# A helical minibinder against a DUF488 family protein

The starting design was a 70-residue minibinder that laid two helices against a DUF488 family protein from Eubacterium, whose sequence here may represent just one domain. All structures and outcomes below are computed predictions, and none was measured in an experiment.

Target sequence: MMIETKRIYEPKNIMDGYRVLVDSYWPRGFTHSSANVDIWKKELAPSKELIRRFHSGKDSYESFKSQYLEELKNNQAVKTFLSDLKKRLKEENVTLIYSANNKEQNQAVILADYLNTILFQKNKAPRAA

Starting binder: SRAVREELAQQQTILVRGKRLAAMFRIRIAETKAEGDRGAQGRLQHRLVALQEHMREVRARIAELKRMLA

Predicted complex (target, then binder):
Amino acid sequence: MMIETKRIYEPKNIMDGYRVLVDSYWPRGFTHSSANVDIWKKELAPSKELIRRFHSGKDSYESFKSQYLEELKNNQAVKTFLSDLKKRLKEENVTLIYSANNKEQNQAVILADYLNTILFQKNKAPRAA
Amino acid sequence: SRAVREELAQQQTILVRGKRLAAMFRIRIAETKAEGDRGAQGRLQHRLVALQEHMREVRARIAELKRMLA
Repeated sequence: MMIETKRIYEPKNIMDGYRVLVDSYWPRGFTHSSANVDIWKKELAPSKELIRRFHSGKDSYESFKSQYLEELKNNQAVKTFLSDLKKRLKEENVTLIYSANNKEQNQAVILADYLNTILFQKNKAPRAA
Repeated sequence: SRAVREELAQQQTILVRGKRLAAMFRIRIAETKAEGDRGAQGRLQHRLVALQEHMREVRARIAELKRMLA
């Protein structure tokens, strides 16, 4: 199965599988039931300071991405989530849900790419060069 | 009829994704049978049935949309 991204305002589909919200703040205008997410994993989201700098325009997307990737590398919650993902992806898709307007430049896209790289061996094996 | 053609394309994309996911469920079900994991097998079978029901609705909508374009 696959790790995908979907904006919270798009309709839920059965193919979404396990729906994980990865916003740093709870999205405005949603109740827990109306968000239609299985869980909010705030601990996987960018730090509040980092997301505020990005949303205020202080950081470019590339600077934001670099800093968020550094946060992910040092984040024990990511390691725990990877273990859960290995089990879940045997039985269903996992969809990272976000509220940001830009569908190409947001934290969910960065996190999905990071997780897909680790889980599907996109990193180079030293011997395989 | 532009709206109808757009919805048709969307439904056809959904159907392609559904067929791919159904194939993956069948592979996983076969693996769980070989592993003797009855719990995972049952959960995967339930998911496949639900997906097949959804895909029947998608196919019906595709047929309806094609009739509207004829």

From helix 1, the binder's I14, R17 and L21 gathered around the target's M15, with R17 also forming a salt bridge to target E4. Further along, binder M24 and F25 rested on target M1, and R28 reached target K90. From helix 2, binder R43, L44 and R47 engaged the target's acidic E91 and E92, while L51 lay against target M15 and H54 against the target's own I14.

Each step made replacements in the binder and was compared with the reference, the best design up to that point.

## Helix 1 and the target's methionines

The first step was G18A/V49A. G18, in helix 1, only grazed target M15, and V49, in helix 2, had no lasting contact with the target. The pair was computed to be favorable and became the reference. A18 still only grazed M15 and A49 stayed clear, so the contacts at these positions offer no explanation. Alanine favors a helix more than glycine or valine does, which may have steadied the binder, but neither replacement can be credited alone.

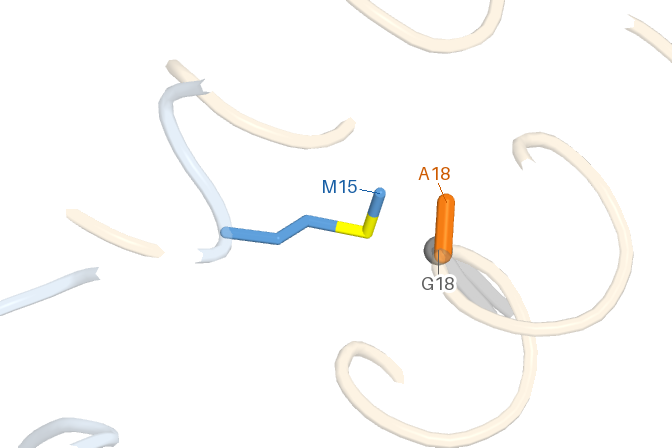
G18A beside target M15, with the old side chain in gray, the new one in orange and target residues in blue. Dashes in these pictures mark polar contacts in a single prediction; the text counts only contacts that most of the models share.

R2E reversed a charge at the start of helix 1, where the arginine had no steady partner on the target. It was predicted to be neutral and was not kept. The glutamate found no partner either.

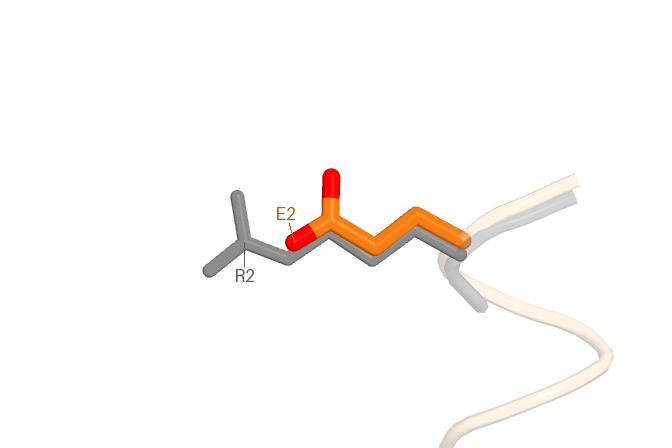
R2E, with no target residue near enough to draw.

M24L replaced a methionine that lay against target M1. This too was predicted to be neutral, and M24 stayed. Leucine made the same contact, suggesting that another aliphatic side chain could do the job.

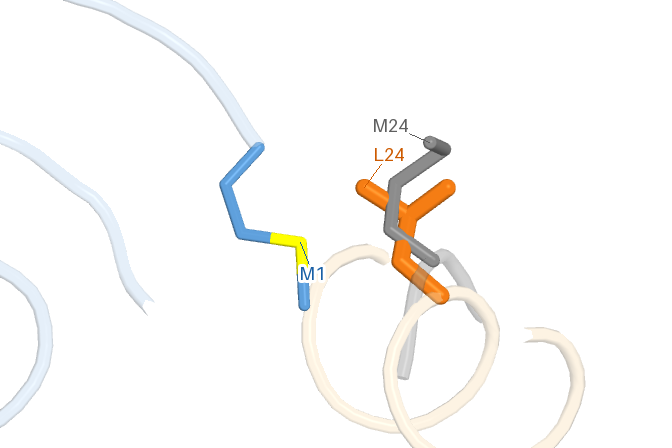
M24L with target M1.

## Around the acidic pair and M15

L44M/A50I altered helix 2, where L44 leaned on target E91 and A50 brushed target I14. The result was a predicted loss, and the pair was dropped. M44 still met E91 and I50 now rested on target I14, but binder R28 came close to the like charge of target K90. That repulsion, or a poorer fit of the flexible methionine, may have contributed, though the two replacements were not separated.

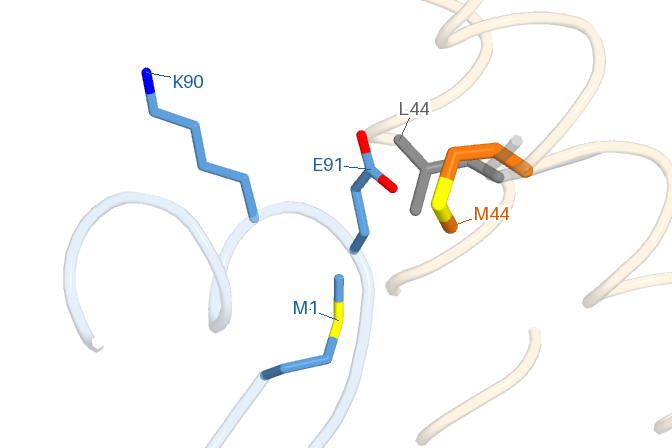
L44M with target M1, K90 and E91.

R47I took an arginine that hydrogen-bonded to the backbone of target E91 and both lay along and formed a salt bridge with E92. It was computed to be strongly unfavorable. The variant could no longer be placed reliably on the target. Isoleucine offers neither a positive charge nor a side-chain hydrogen-bond donor, which probably left this acidic patch without its partner.

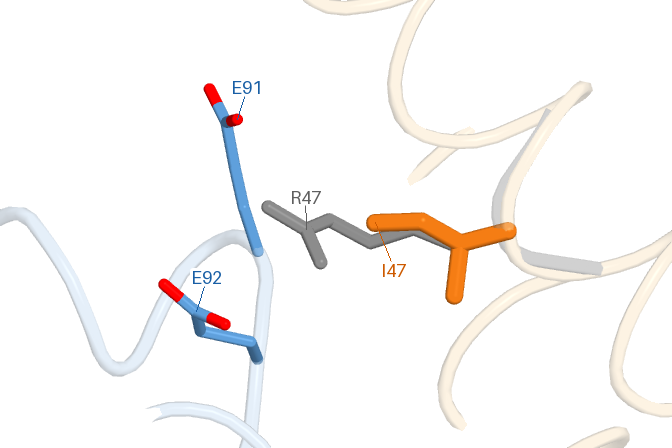
R47I laid onto the reference pose, with target E91 and E92.

I14L/R47E changed the binder isoleucine on target M15 together with that same arginine at E91 and E92. A large predicted loss followed, again with no dependable binding mode. A glutamate facing two glutamates is the likely culprit, in keeping with R47I, although this step did not isolate it.

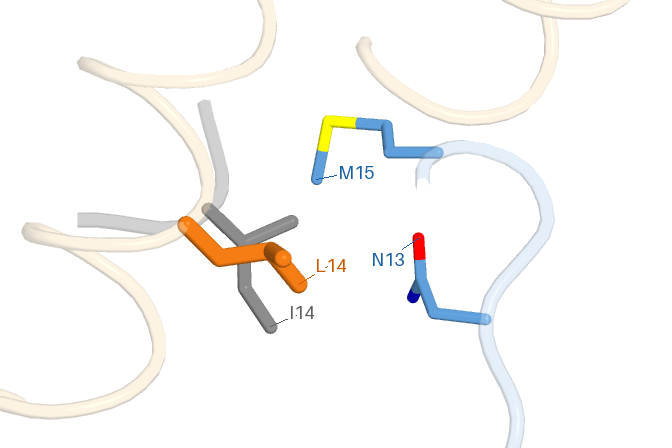
Binder I14L with target N13 and M15.

In I14Q/R17K, both original residues touched target M15, and R17 also paired with target E4. The combination was predicted to be neutral and was not adopted. Q14 and K17 both stayed on M15, and binder A18 settled against it too. The salt bridge to E4 disappeared, as did a hydrogen bond that binder H54 made to target N13 in the reference. Those polar links seemed dispensable here, perhaps because the methionine remained covered.

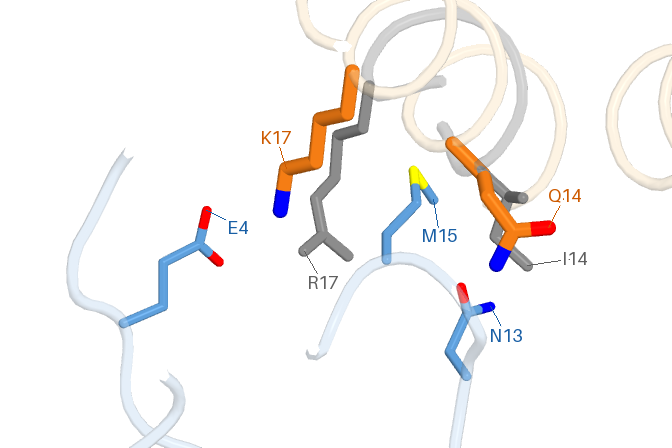
Binder R17K and I14Q with target E4, N13 and M15.

L44W put a large aromatic ring in place of the leucine against target E91. It was predicted to be severely deleterious. No trustworthy complex emerged, and the simplest inference is that tryptophan was too bulky for a position so close to the target.

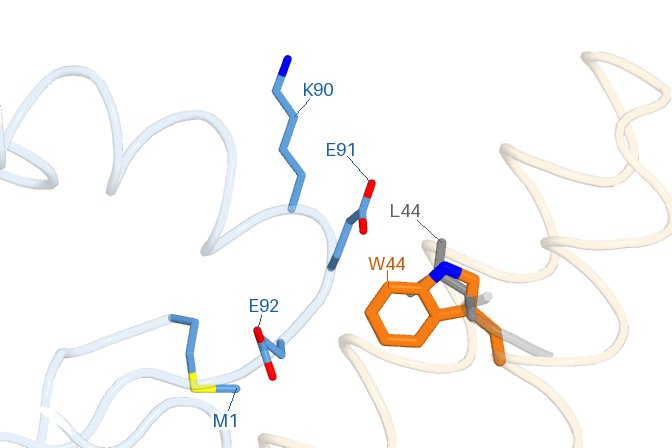
L44W with target M1, K90, E91 and E92.

R17S/R43L removed an arginine from each helix: R17 had paired with target E4 and covered M15, and R43 had paired with target E91. The predicted loss was large, and the binder's position became uncertain. Serine is too short to cover M15 as arginine or lysine had, and leucine cannot complement an acid, so either or both could have been responsible.

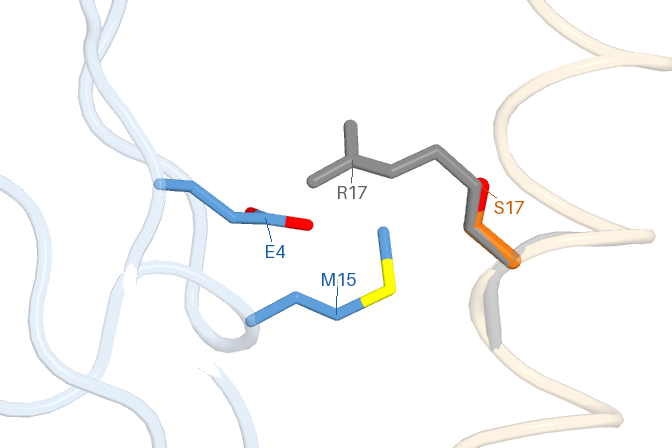
R17S laid onto the reference pose, with target E4 and M15.

R28Q/R43Q replaced the arginine that lay on target K90 and hydrogen-bonded to its backbone, along with the one bridging to target E91. This was computed to be highly unfavorable, leaving no well-defined arrangement of the two chains. Glutamine can donate hydrogen bonds but is shorter and uncharged, so polarity alone appeared insufficient at one or both positions.

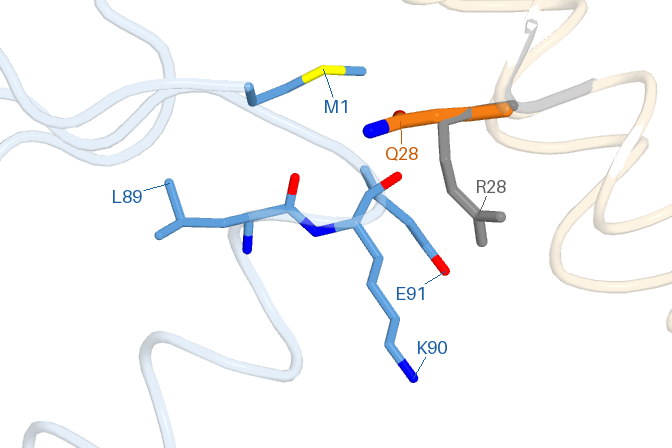
R28Q laid onto the reference pose, with target M1, L89, K90 and E91.

## The N13 to M15 stretch, M1 and the binder's periphery

H54F exchanged the helix 2 histidine that hydrogen-bonded to target N13 and rested on target I14. It gave a predicted gain and joined G18A/V49A in the new reference. The phenyl ring gave up the hydrogen bond but spread across target N13, I14 and M15. Binder R17 also gained a hydrogen bond to the backbone of target R127 and a contact with A129, while binder L51 left M15. A nonpolar ring probably suited this largely hydrophobic stretch better than an imidazole did.

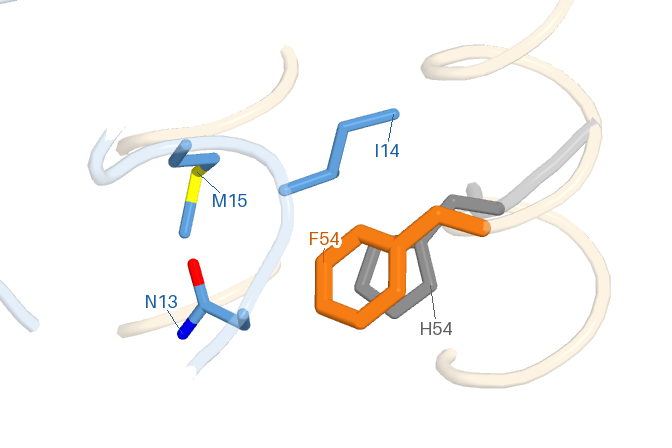
H54F with target N13, I14 and M15.

M24V shortened a side chain that by now only skimmed target M1. It was predicted to be neutral, and the reference stood. Valine sat against M1, but binder I14 lost touch with target M15 and binder R28 no longer lay along target K90. As with leucine, the position seemed tolerant of a different aliphatic residue.

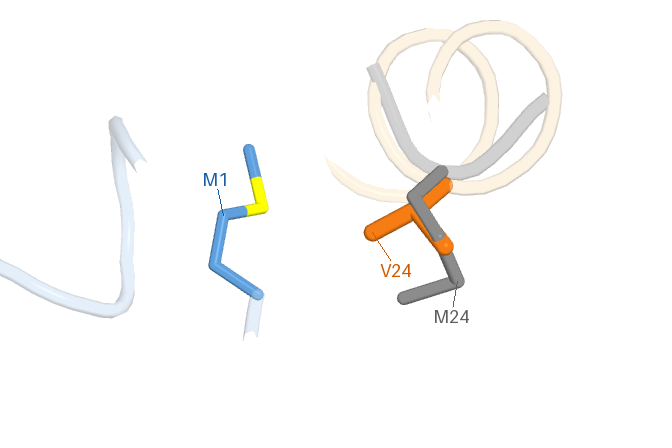
M24V with target M1.

E6R reversed a charge early in helix 1, at a residue with no regular target contact. It brought neither a predicted gain nor a loss and was set aside. The arginine also remained outside the interface.

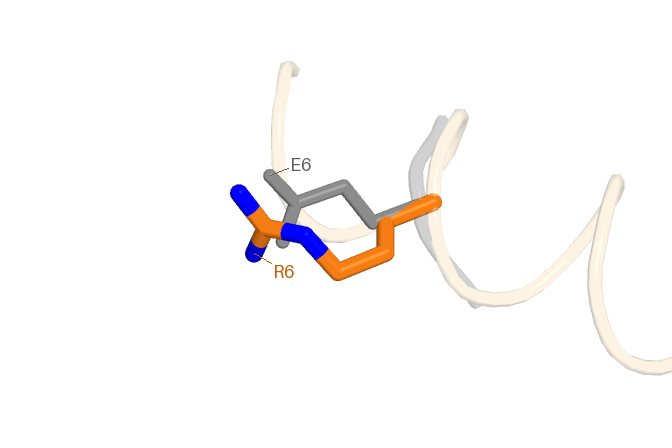
E6R, with no target residue within drawing range.

A18F/F25W enlarged two helix 1 residues, the alanine at the edge of target M15 and the phenylalanine on target M1. The pair was predicted to be strongly deleterious. The variant had no reliable placement, plausibly because the added bulk held the helix off the target. Which ring mattered more is unresolved.

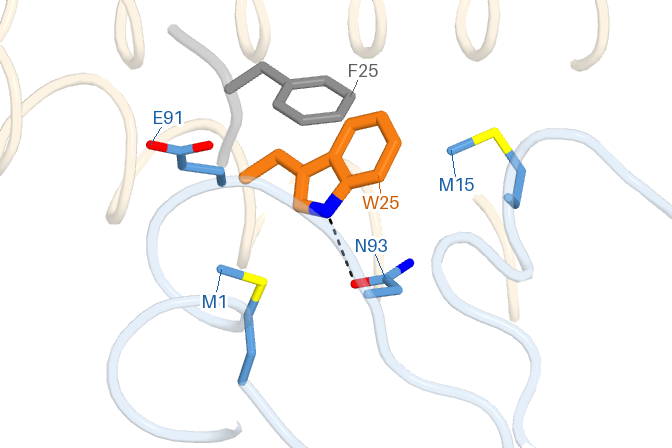
F25W with target M1, M15, E91 and N93.

H46S trimmed a helix 2 histidine that made no persistent contact with the target. The computed outcome was unchanged, so H46 was retained. Serine made no contact either, despite sitting next to R47 in the sequence.

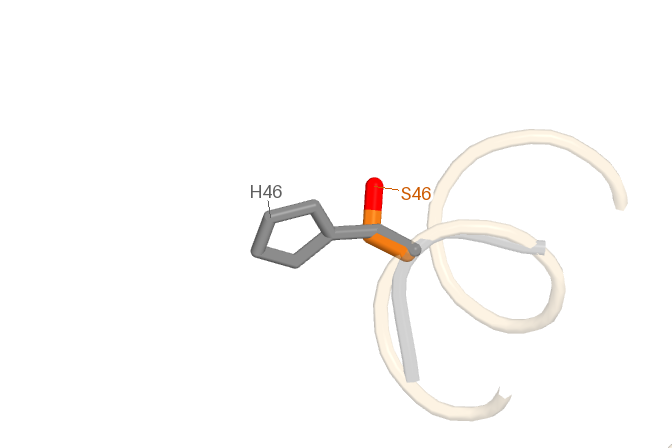
H46S, with no target residue close enough to show.

I14L/R20Q combined a replacement of the binder isoleucine on target M15 with one at an arginine that had no steady target partner. It was predicted to be neutral and was not carried forward. L14 touched target A129 instead of M15, and Q20 stayed free. This tolerance of leucine supports the inference that R47E caused the earlier loss with I14L/R47E.

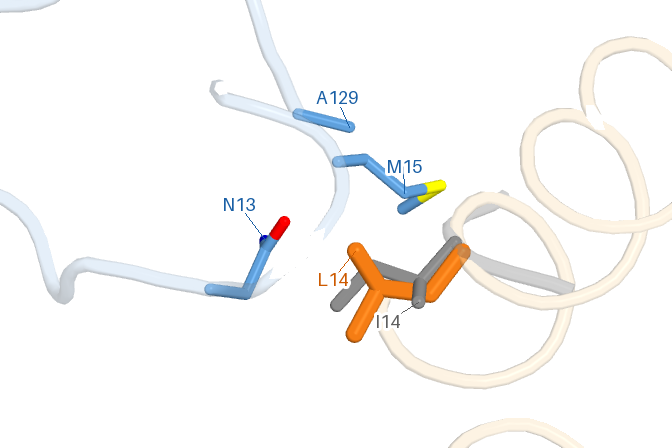
Binder I14L with target N13, M15 and A129.

## Helix 2 from target I14 to E91

A50L extended the alanine that just reached target I14. The replacement was computed to be neutral, and A50 remained. Leucine did settle onto target I14, as isoleucine had, but the extra contact brought no predicted benefit. Its tolerance hints that L44M was the costlier half of L44M/A50I, although leucine and isoleucine differ in shape and helix preference.

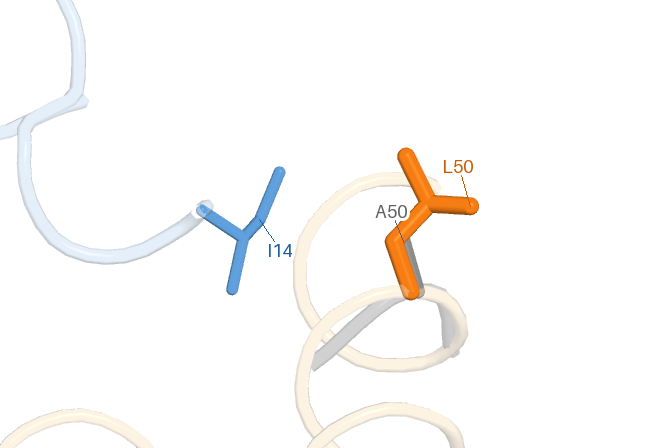
A50L with target I14.

H46R added a positive charge where the histidine had stayed clear of the target. It was predicted to be neutral and was not taken up. R46 formed no steady contact, suggesting that a positive charge needs to face the acidic patch to be useful.

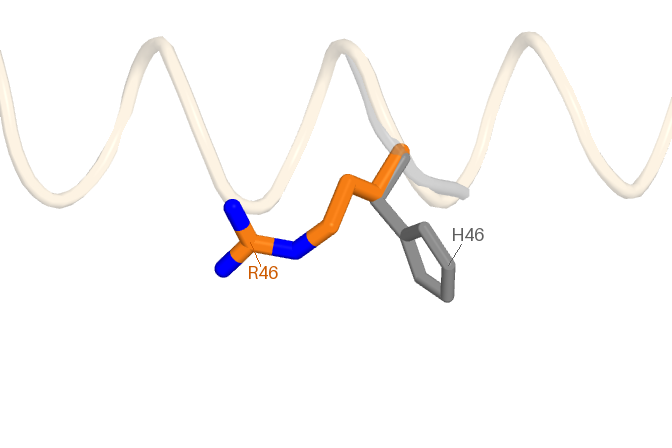
H46R, with no target residue near enough to appear.

R43A cut back the arginine that formed a salt bridge with target E91. It was computed to be unfavorable, so R43 stayed. Alanine scarcely reached E91, and binder R28 ceased to lie along target K90. This single replacement indicates that R43 contributed in its own right. The predicted loss was smaller than with R17S/R43L or R28Q/R43Q, so the accompanying replacements may have added to those, though leucine and glutamine need not behave like alanine.

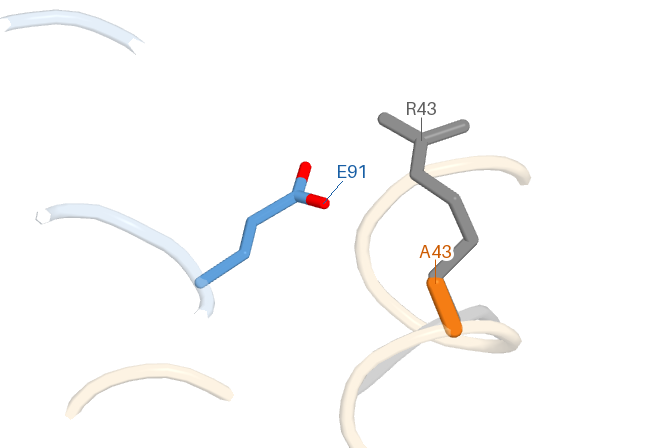
R43A with target E91.

## What the target wants from a binder

The best design carried G18A/V49A/H54F. It represented a large predicted gain over the start, and its interface was modelled with confidence.

Final binder: SRAVREELAQQQTILVRAKRLAAMFRIRIAETKAEGDRGAQGRLQHRLAALQEFMREVRARIAELKRMLA

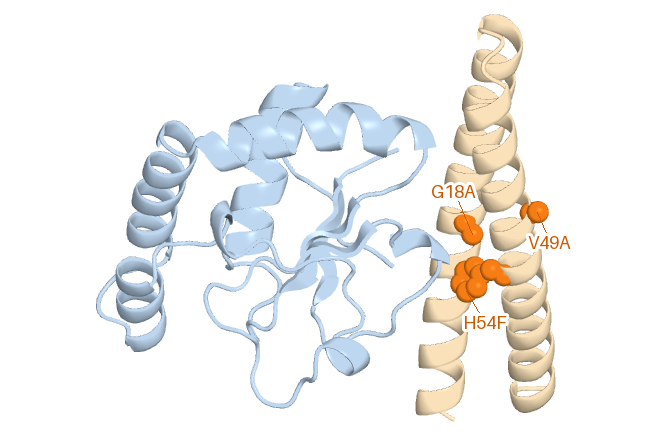
The final complex, with the target in pale blue, the binder in pale orange and side chains that differ from the start as orange spheres.

At the target's K90 to E92 segment, the predictions favor long, positively charged side chains. The clearest case is binder R47, which engaged both the backbone of E91 and the side chain of E92, followed by R43 opposite E91. Binder R28 on the K90 backbone is also worth preserving, though it was never replaced alone. Leucine was the preferred residue at binder position 44.

Around the target's N13 to M15, the predictions favor nonpolar cover, supplied by binder F54 together with I14, L21 and the long side chain of R17. That arginine also reached target E4, R127 and A129, although lysine was tolerated alongside I14Q. Binder F25 covered target M1, and alanines at 18 and 49 were favored as a pair. Binder positions 14 and 24 accepted several side chains, and replacements at 2, 6, 20 and 46, away from the target, made little difference.

The changes to avoid, by these predictions, are removing or reversing the positive charges facing target E91 and E92, placing tryptophan at binder position 44, and enlarging binder positions 18 and 25 together.